# Changing a nanobody against a cyclase, step by step

The starting design is a 117-residue nanobody that sits against a helical stretch of its target, a cyclase, and the adjoining loop and strands.

Target sequence: MPYLLVRHKVADFSNWKPIFDEHEPTRANAGSQGGLLFRSVDDPNEVFVLLEWDAQSRAREFAQSEDLRQAMDRAGVLGPPDVYFMDIVERLPA

Starting nanobody: EVQLVESGGGLVQPGGSLRLSCAASGGTSSRYRMGWFRQAPGKEREFVAAINTRVGGAAYADSVKGRFTISADNSKNTAYLQMNSLKPEDTAVYYCAKDNSLIRYDWGQGTLVTVSS

Computed backbone of the complex, before any changes:
């Protein structure tokens, strides 16, 4: 099961979040299956986005897309992101 | 294809100041997200500062906060890094970068900054 993890800083989470939410149909059409959004407890403008994808190639295409670039400009992303393309090995029990 | 050219590097004594410039030309993509990175000999390239002029905002590496200021002049397609209170540890090649997406950056050729007595 392919996953994409992104960590980046944003100028203002409350401005970033609505733009991220508006982008959901684009992510879904690109192959995203949903995931989790995190905020750092120490820096509320540091966000982590963990998304499941139907294929690693589609996650990589999305990560390079012009549409994502434009969304990141509007959302106030401040570089650099940390980006990891991963496969799930196991869902751990509690 | 965006071309990025850095300038303003040089030799400076500890405690001194330098201002780096990065002129962007070519390409059709907006230049809202720009940044500065540096690489000392034998070390990995590290983040220094970034700016997003679409919404206003900047971020800095902890090691340079309070000493370095990133700015931009969109009318000149130019980003700047004002470096004050320079230390020997700031010695590196400084690279300008345009942030295009999660994993795509356009890079300049770099400008050398040497901080030494």
């Amino acid at each position: 099961m392919p996953y994409l993890l992104v960590r980046h800083k944003v100028a203002d989470f409350s401005n970033w979040k609505p733009i991220f939410d508006e982008h959901e149909p684009t992510r879904a059409n690109a192959g995203s299956q949903g995931g989790l959004l995190f905020r750092s407890v120490d820096d509320p403008n540091e966000v982590f986005v963990l998304l499941e994808w139907d294929a690693q190639s589609r996650a990589r295409e999305f990560a390079q897309s012009e549409d994502l670039r434009q969304a990141m400009d509007r959302a106030g992303v401040l570089g650099p992101p940390d980006v990891y393309f991963m496969d799930i090995v196991e869902r751990l029990p509690a | 294809e965006v071309q990025l050219v850095e300038s303003g590097g040089g030799l400076v004594q500890p405690g001194g100041s330098l201002r780096l410039s990065c002129a962007a030309s070519g390409g059709t993509s907006s230049r809202y997200r720009m940044g500065w990175f540096r690489q000392a000999p034998g070390k990995e390239r590290e983040f220094v500062a970034a700016i997003n002029t679409r919404v206003g905002g900047a971020a800095y590496a902890d090691s340079v906060k309070g000493r370095f200021t990133i700015s931009a002049d969109n009318s000149k397609n130019t980003a700047y890094l004002q470096m004050n209170s320079l230390k020997p540890e700031d010695t590196a090649v400084y690279y300008c970068a345009k942030d295009n997406s999660l994993i795509r950056y356009d890079w300049g050729q770099g400008t050398l900054v040497t901080v030494s007595s």

Residues are numbered sequentially along each chain, not by an antibody scheme. Every structure and every verdict on binding here comes from a prediction, not a measurement.

The binder's CDR1 lies beside target Arg69 and Asp73, with binder Arg33 forming a salt bridge to the latter. CDR2 and two framework phenylalanines follow the target loop from Gly76 to Pro80. In CDR3, Leu102 and Ile103 rest on a largely nonpolar target patch that includes Ala63, Met72 and Val83. Each step alters the template, meaning the best design so far.

## A50G, I51V and N100I

What follows from trimming two CDR2 side chains and putting isoleucine in CDR3? Predicted affinity decreases. Binder Ala50 rests against target Gly79 and binder Ile51 grazes target Leu78, while their smaller replacements keep no lasting contact. Position 100 stays peripheral. Lost packing may be the cost, though the changes are not separated.

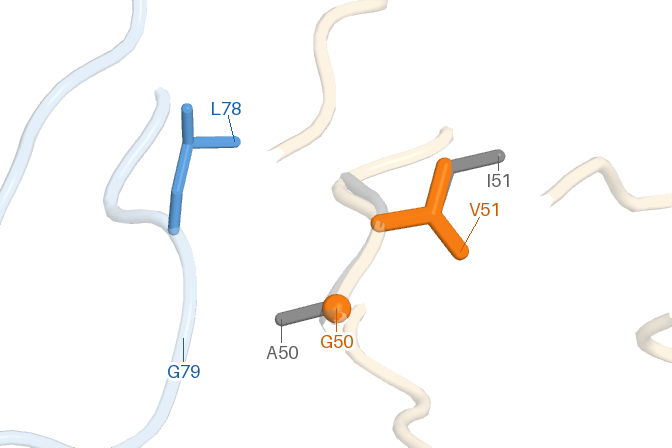
A50G and I51V near target Leu78 and Gly79, with old side chains gray, new ones orange and target residues blue. Dashes in these pictures mark polar contacts in a single prediction; the text follows the consensus of the predictions, so the two can differ.

## R31I, R54Y and G57A

How does the binder fare with two arginines replaced and a glycine turned to alanine? Computed binding goes up, and this design becomes the template. Binder Tyr54 lies against target Asp73 and Arg74 as arginine did, but brings no positive charge near Arg74. Binder Ala57 settles onto target Leu78, while position 31 stays out of contact. Either tyrosine or alanine could be helping. Meanwhile, binder Ser29 gains a hydrogen bond to target Arg69 as binder Ser30 loses its bonds.

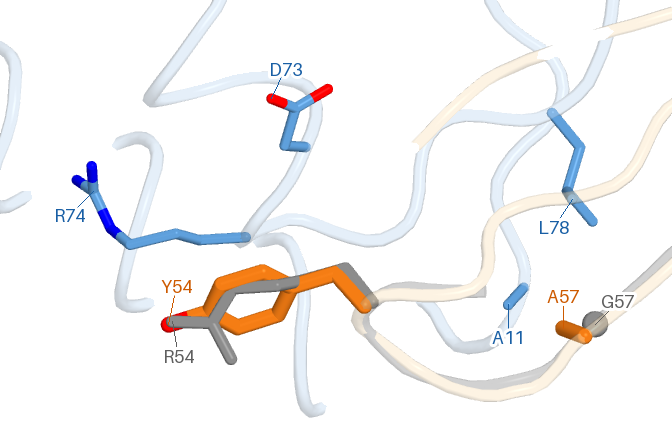
R54Y and G57A with target Ala11, Asp73, Arg74 and Leu78.

## V55Q

Does a longer, polar side chain suit position 55? Predicted binding is weaker. Glutamine keeps valine's contact with target Gly76, reaches Ala75 and hydrogen bonds to the Arg74 backbone. These added contacts do not explain the decline.

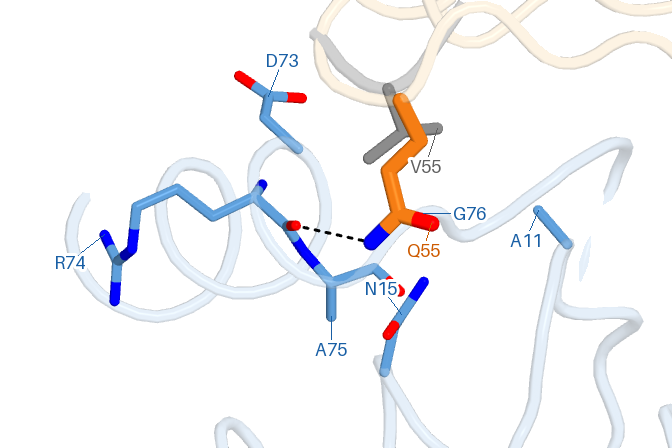
V55Q beside target Arg74, Ala75 and Gly76.

## S29Q, S30E and N100G

What if two CDR1 serines grow while Asn100 loses its side chain? Predicted affinity is about the same, so the template stays. Binder Gln29 reproduces serine's hydrogen bonds to target Glu66 and Arg69, and positions 30 and 100 still only brush Arg69. Extra contacts from binder Ser101 bring no evident benefit.

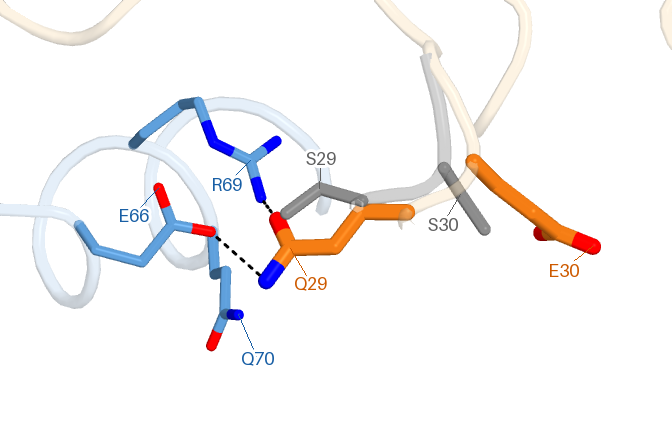
S29Q and S30E near target Glu66, Arg69 and Gln70.

## Y32D

Can aspartate stand in for Tyr32? Computed binding goes down. The tyrosine leans on target Asp73. Aspartate keeps that contact and forms a salt bridge with target Arg69, but also sets its negative charge beside Asp73. Repulsion and the missing ring plausibly outweigh the new bridge.

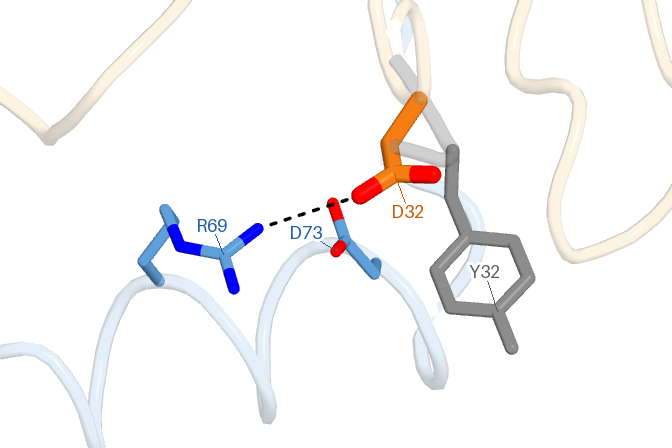
Y32D with target Arg69 and Asp73.

## R33W, S101H and Y105I

What comes of tryptophan at 33, histidine at 101 and isoleucine at 105? Predicted affinity decreases sharply, and the binder cannot be placed reliably. In the template, Arg33 pairs with target Asp73, bonds to the Arg69 backbone and touches Met72 and Val77. Tryptophan cannot supply that charge, a likely cost, although the other changes may disturb contacts with target Gln64 and Pro80.

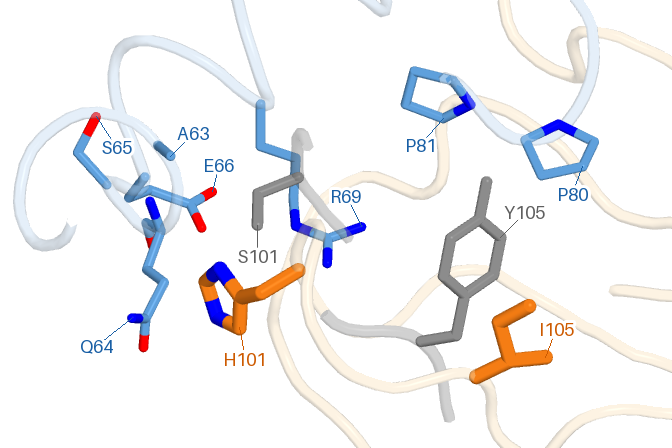
S101H and Y105I with target residues including Gln64, Arg69 and Pro80.

## Y54R, A58T and L102F

Suppose arginine returns to 54, alongside threonine at 58 and phenylalanine at 102? Predicted binding is far weaker, with no dependable model of the complex. Binder Leu102 normally nestles among target Val6, Ala63, Leu68, Met72 and Pro81, where a rigid ring may not fit. Giving up binder Tyr54 could also contribute.

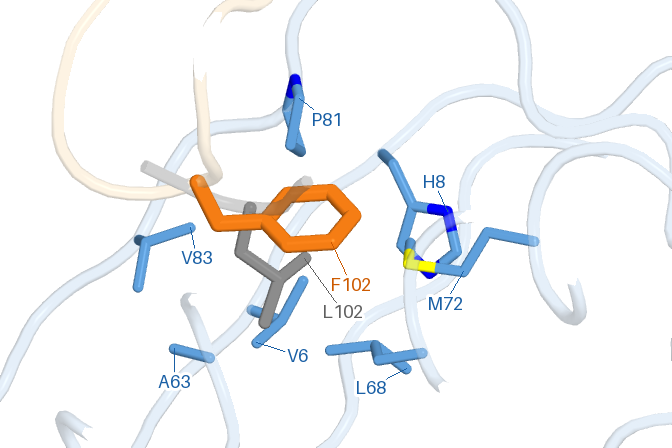
L102F among target Val6, Ala63, Leu68, Met72 and Pro81.

## S30D, N100K and S101N

How do two new charges and an asparagine affect the design? Predicted affinity is much lower. Binder Asp30 turns a glancing contact with target Arg69 into a salt bridge, binder Asn101 adds a hydrogen bond to the target Gln64 backbone, and position 100 remains marginal. These contacts look favorable and leave the large drop unexplained.

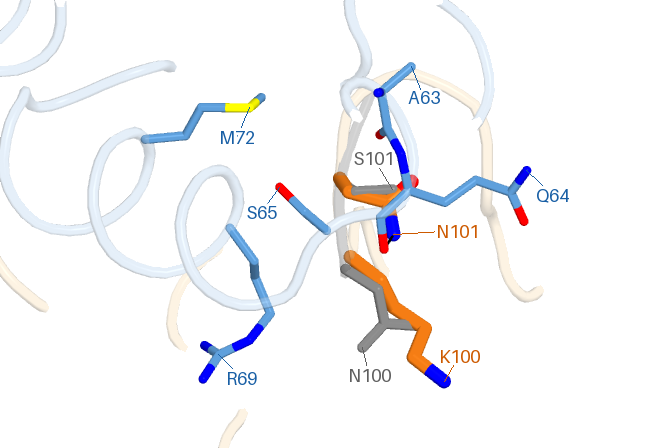
S101N and N100K near target Ala63, Gln64 and Arg69.

## L102D

What happens when Leu102 alone becomes aspartate? Computed binding goes down steeply, and no trustworthy pose emerges. The two side chains are similar in shape, but leucine's target neighbors, including Val6, Leu68 and Met72, are nonpolar. A carboxylate there would probably shed water with nothing to compensate its charge.

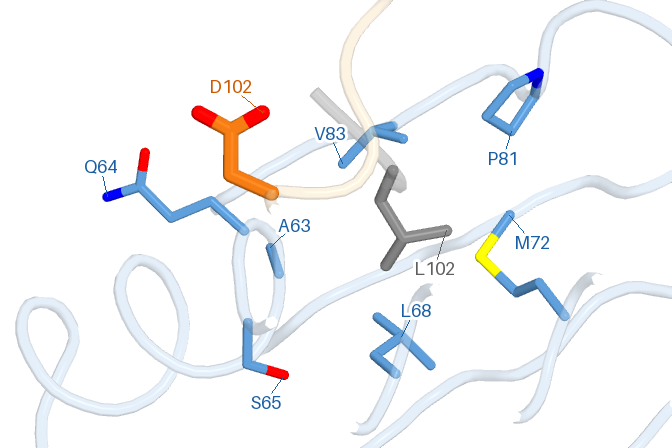
L102D laid onto the template's pose, near target Ala63, Leu68, Met72 and Pro81.

## S30R

Does arginine at position 30 make a difference? Predicted affinity is essentially unchanged, and the template is kept. Like serine, arginine only skims target Arg69, which suggests room for a long side chain at this edge.

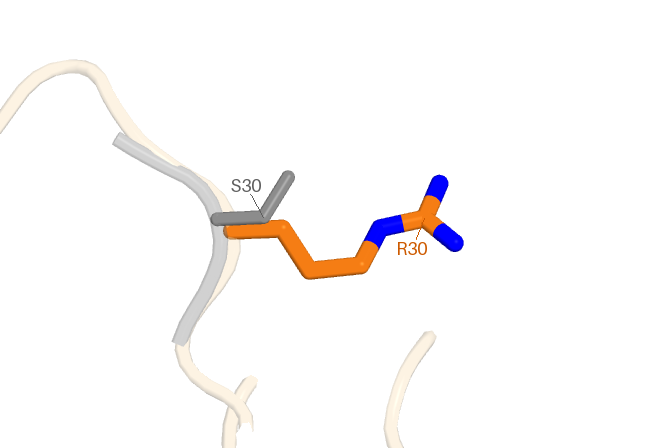
S30R, with no target residue close enough to be drawn.

## N52R, S101L and Y105M

Where do arginine at 52, leucine at 101 and methionine at 105 lead? Predicted binding is much weaker, and the binder's placement becomes uncertain. The template's Asn52 hydrogen bonds to the target backbone at Asp73 and Val77, a spacing that long arginine is unlikely to match. The residues touching target Gln64 and Pro80 change too, so the cause may be shared.

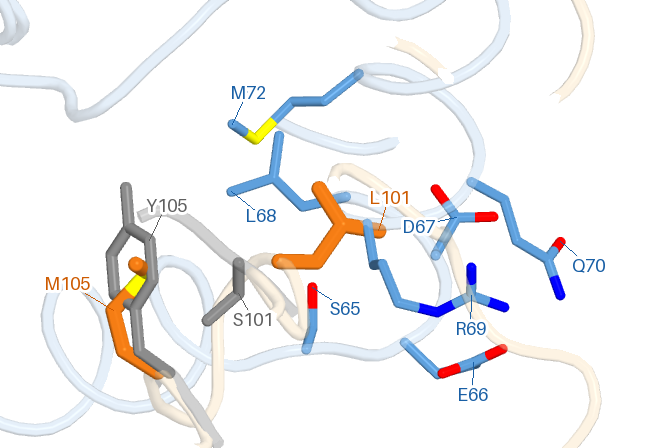
S101L and Y105M laid onto the template's pose, with target residues including Leu68, Arg69 and Met72.

## Y32M, N52R and R104Q

What if Arg52 comes with methionine at 32 and glutamine at 104? Predicted affinity decreases greatly, again without a reliable pose. Contacts from binder Tyr32 to target Asp73 and from binder Arg104 to target Gln64 are also at stake. N52R is common to this step and the previous one, which makes it a suspect without isolating it.

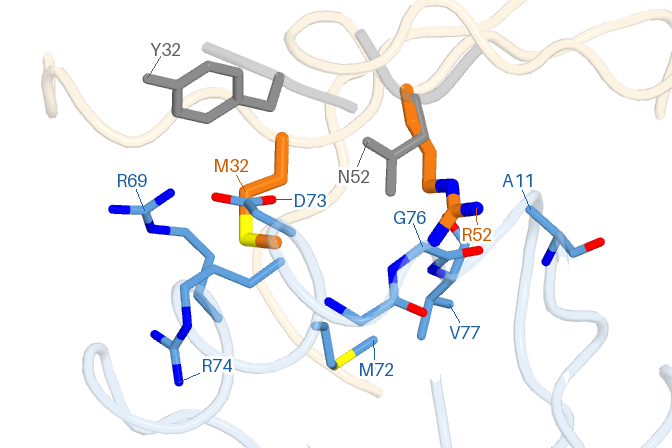
N52R and Y32M laid onto the template's pose, near target Arg69, Asp73, Gly76 and Val77.

## I51S, S101T and I103W

How does the interface respond to serine at 51, threonine at 101 and tryptophan at 103? Computed binding holds roughly level, so the template remains. The pose shifts, and binder Trp103 trades isoleucine's contacts with target Gln64 and Phe85 for Arg69, Met72 and Pro81. Binder Ser51 gains a backbone hydrogen bond with target Gly79, but binder Thr101 loosens from target Gln64 and both framework phenylalanines leave target Pro80. Gains and losses appear to cancel.

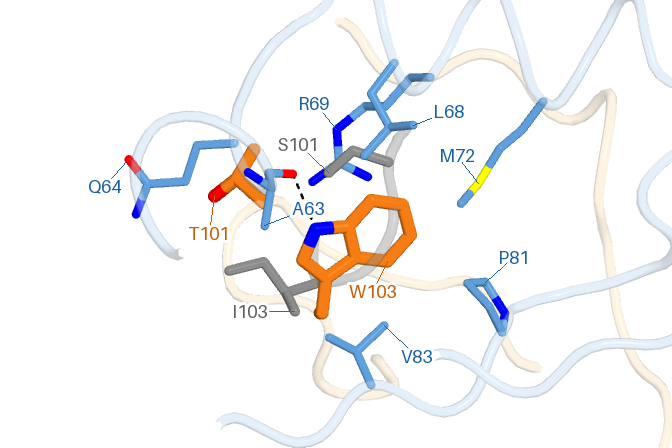
I103W and S101T with target Ala63, Gln64, Arg69, Met72 and Pro81.

## N52I

Is isoleucine interchangeable with Asn52? Predicted affinity is far lower, and the complex has no convincing arrangement. Isoleucine is close to asparagine in size, but its side chain cannot hydrogen bond to the target backbone at Asp73 and Val77. Read alongside the arginine variants, this single change suggests a need for a side chain both short and polar.

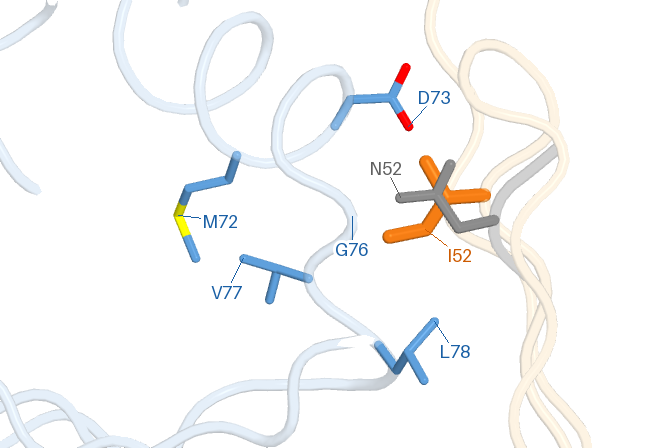
N52I beside target Asp73, Gly76 and Val77.

## Y32K, R33E and Y105Q

What results from lysine at 32, glutamate at 33 and glutamine at 105? Computed binding goes down a long way. Binder Lys32 and Gln105 preserve the tyrosines' contacts with target Asp73 and Pro80. Binder Glu33 finds the target Gly79 backbone, but loses the packing against Met72 and Val77 and faces Asp73 with a like charge. That reversal is the likeliest cause, though it is not tested alone.

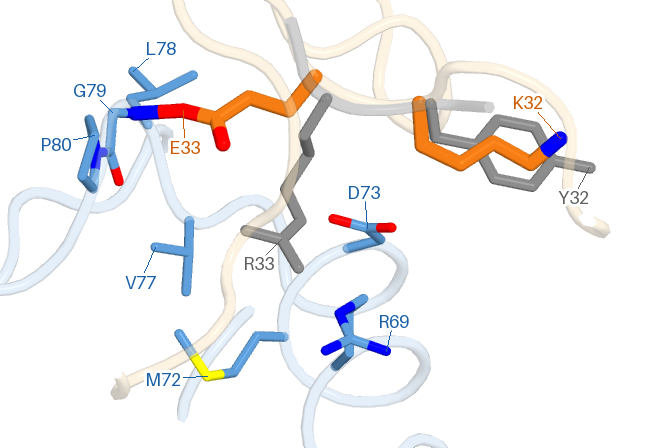
R33E and Y32K near target Arg69, Met72, Asp73 and Gly79.

## Y32N, N100Y and I103W

How does Trp103 fare in the company of asparagine at 32 and tyrosine at 100? Predicted binding is weaker by a wide margin. Binder Asn32 adds a hydrogen bond to target Asp73, position 100 stays marginal, and tryptophan lacks isoleucine's contact with target Val83. Binder Phe47 and Ala57 also lose hold of target Pro80 and Leu78. Scattered packing losses may contribute, but no one change can be blamed.

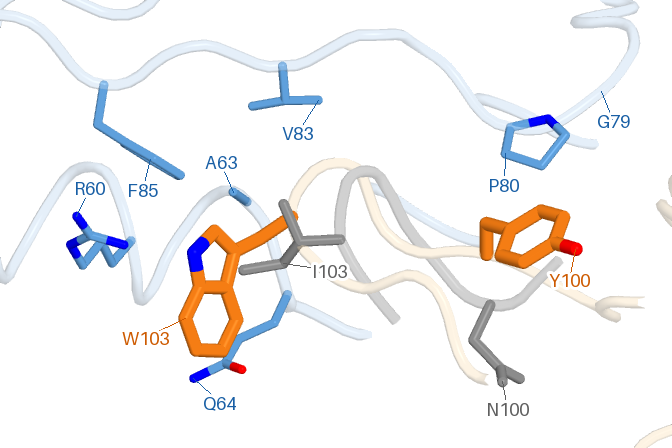
I103W and N100Y with target Ala63, Gln64, Val83 and Phe85.

## Y54T, D99Y and L102V

What about smaller residues at 54 and 102, with tyrosine at 99? Predicted affinity is lower. Binder Tyr99 gains packing against target Gly79 and Pro80. However, threonine no longer reaches target Arg74, and valine misses target Val6 while retaining most of the nonpolar patch. The shortened side chains may cost more than the ring adds.

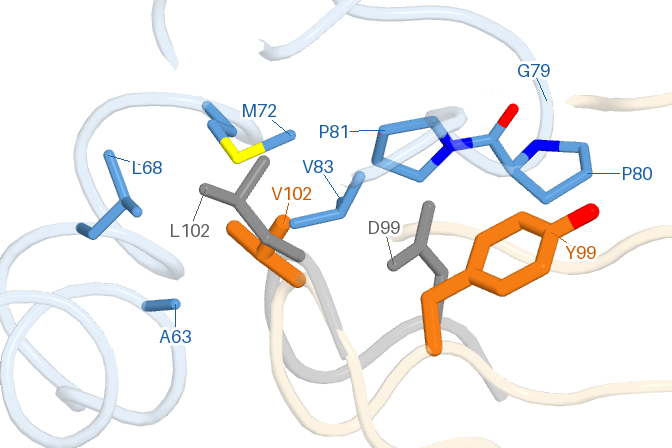
L102V and D99Y near target Leu68, Met72, Gly79 and Pro80.

## D99P

What does proline do in place of Asp99? Predicted affinity increases, and the change enters the template. Aspartate only grazes target Arg69 and Gly79, and proline only Arg69, so direct contact does not explain the gain. Proline restricts the backbone and may steady CDR3. Binder Lys98 also stops sitting close to target Arg69, which could ease repulsion.

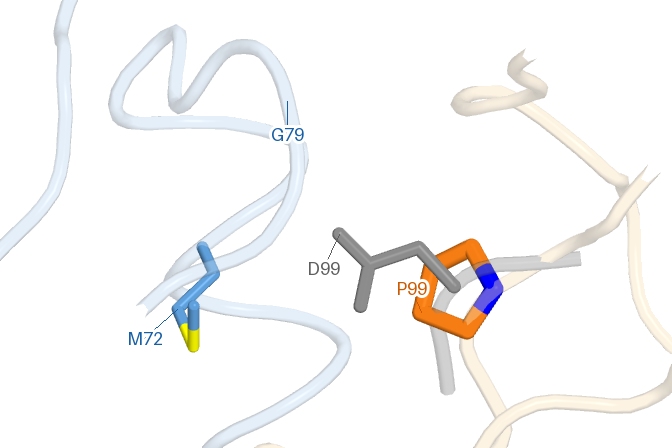
D99P with target Met72 and Gly79.

## The resulting design and what the target wants

The best design carries R31I, R54Y, G57A and D99P. Its predicted affinity is much higher than the starting design's, and its interface is modelled with confidence.

Final nanobody: EVQLVESGGGLVQPGGSLRLSCAASGGTSSIYRMGWFRQAPGKEREFVAAINTYVGAAAYADSVKGRFTISADNSKNTAYLQMNSLKPEDTAVYYCAKPNSLIRYDWGQGTLVTVSS

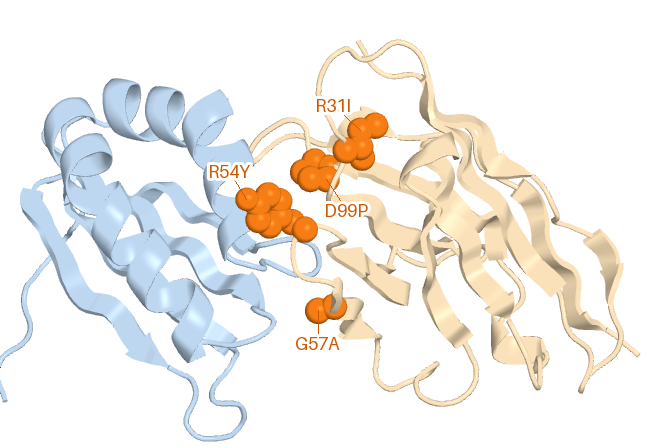
The whole final complex, with the target pale blue, the binder pale orange and side chains that differ from the start as orange spheres.

The predictions favor a binder built around an aliphatic side chain at 102, preferably leucine, for the target's nonpolar patch, and a short, polar asparagine at 52 for the target backbone. They also appear to favor arginine at 33 opposite target Asp73, though that evidence comes from combined changes.

Around this core, the favored design keeps tyrosines at 32 and 54 against target Asp73 and isoleucine at 103 against target Val83 and Phe85. It lines the target loop with small nonpolar residues at 55, 57 and 59, and meets target Pro80 with rings at 37, 47 and 105. Proline is preferred to aspartate at 99, perhaps for loop shape.

The predictions argue against negative charge at binder positions 32, 102 and probably 33, against isoleucine and probably arginine at 52, and against glutamine at 55. They favor preserving the core over adding polar contacts at its rim, since neither variant with a new salt bridge to target Arg69 raises computed binding.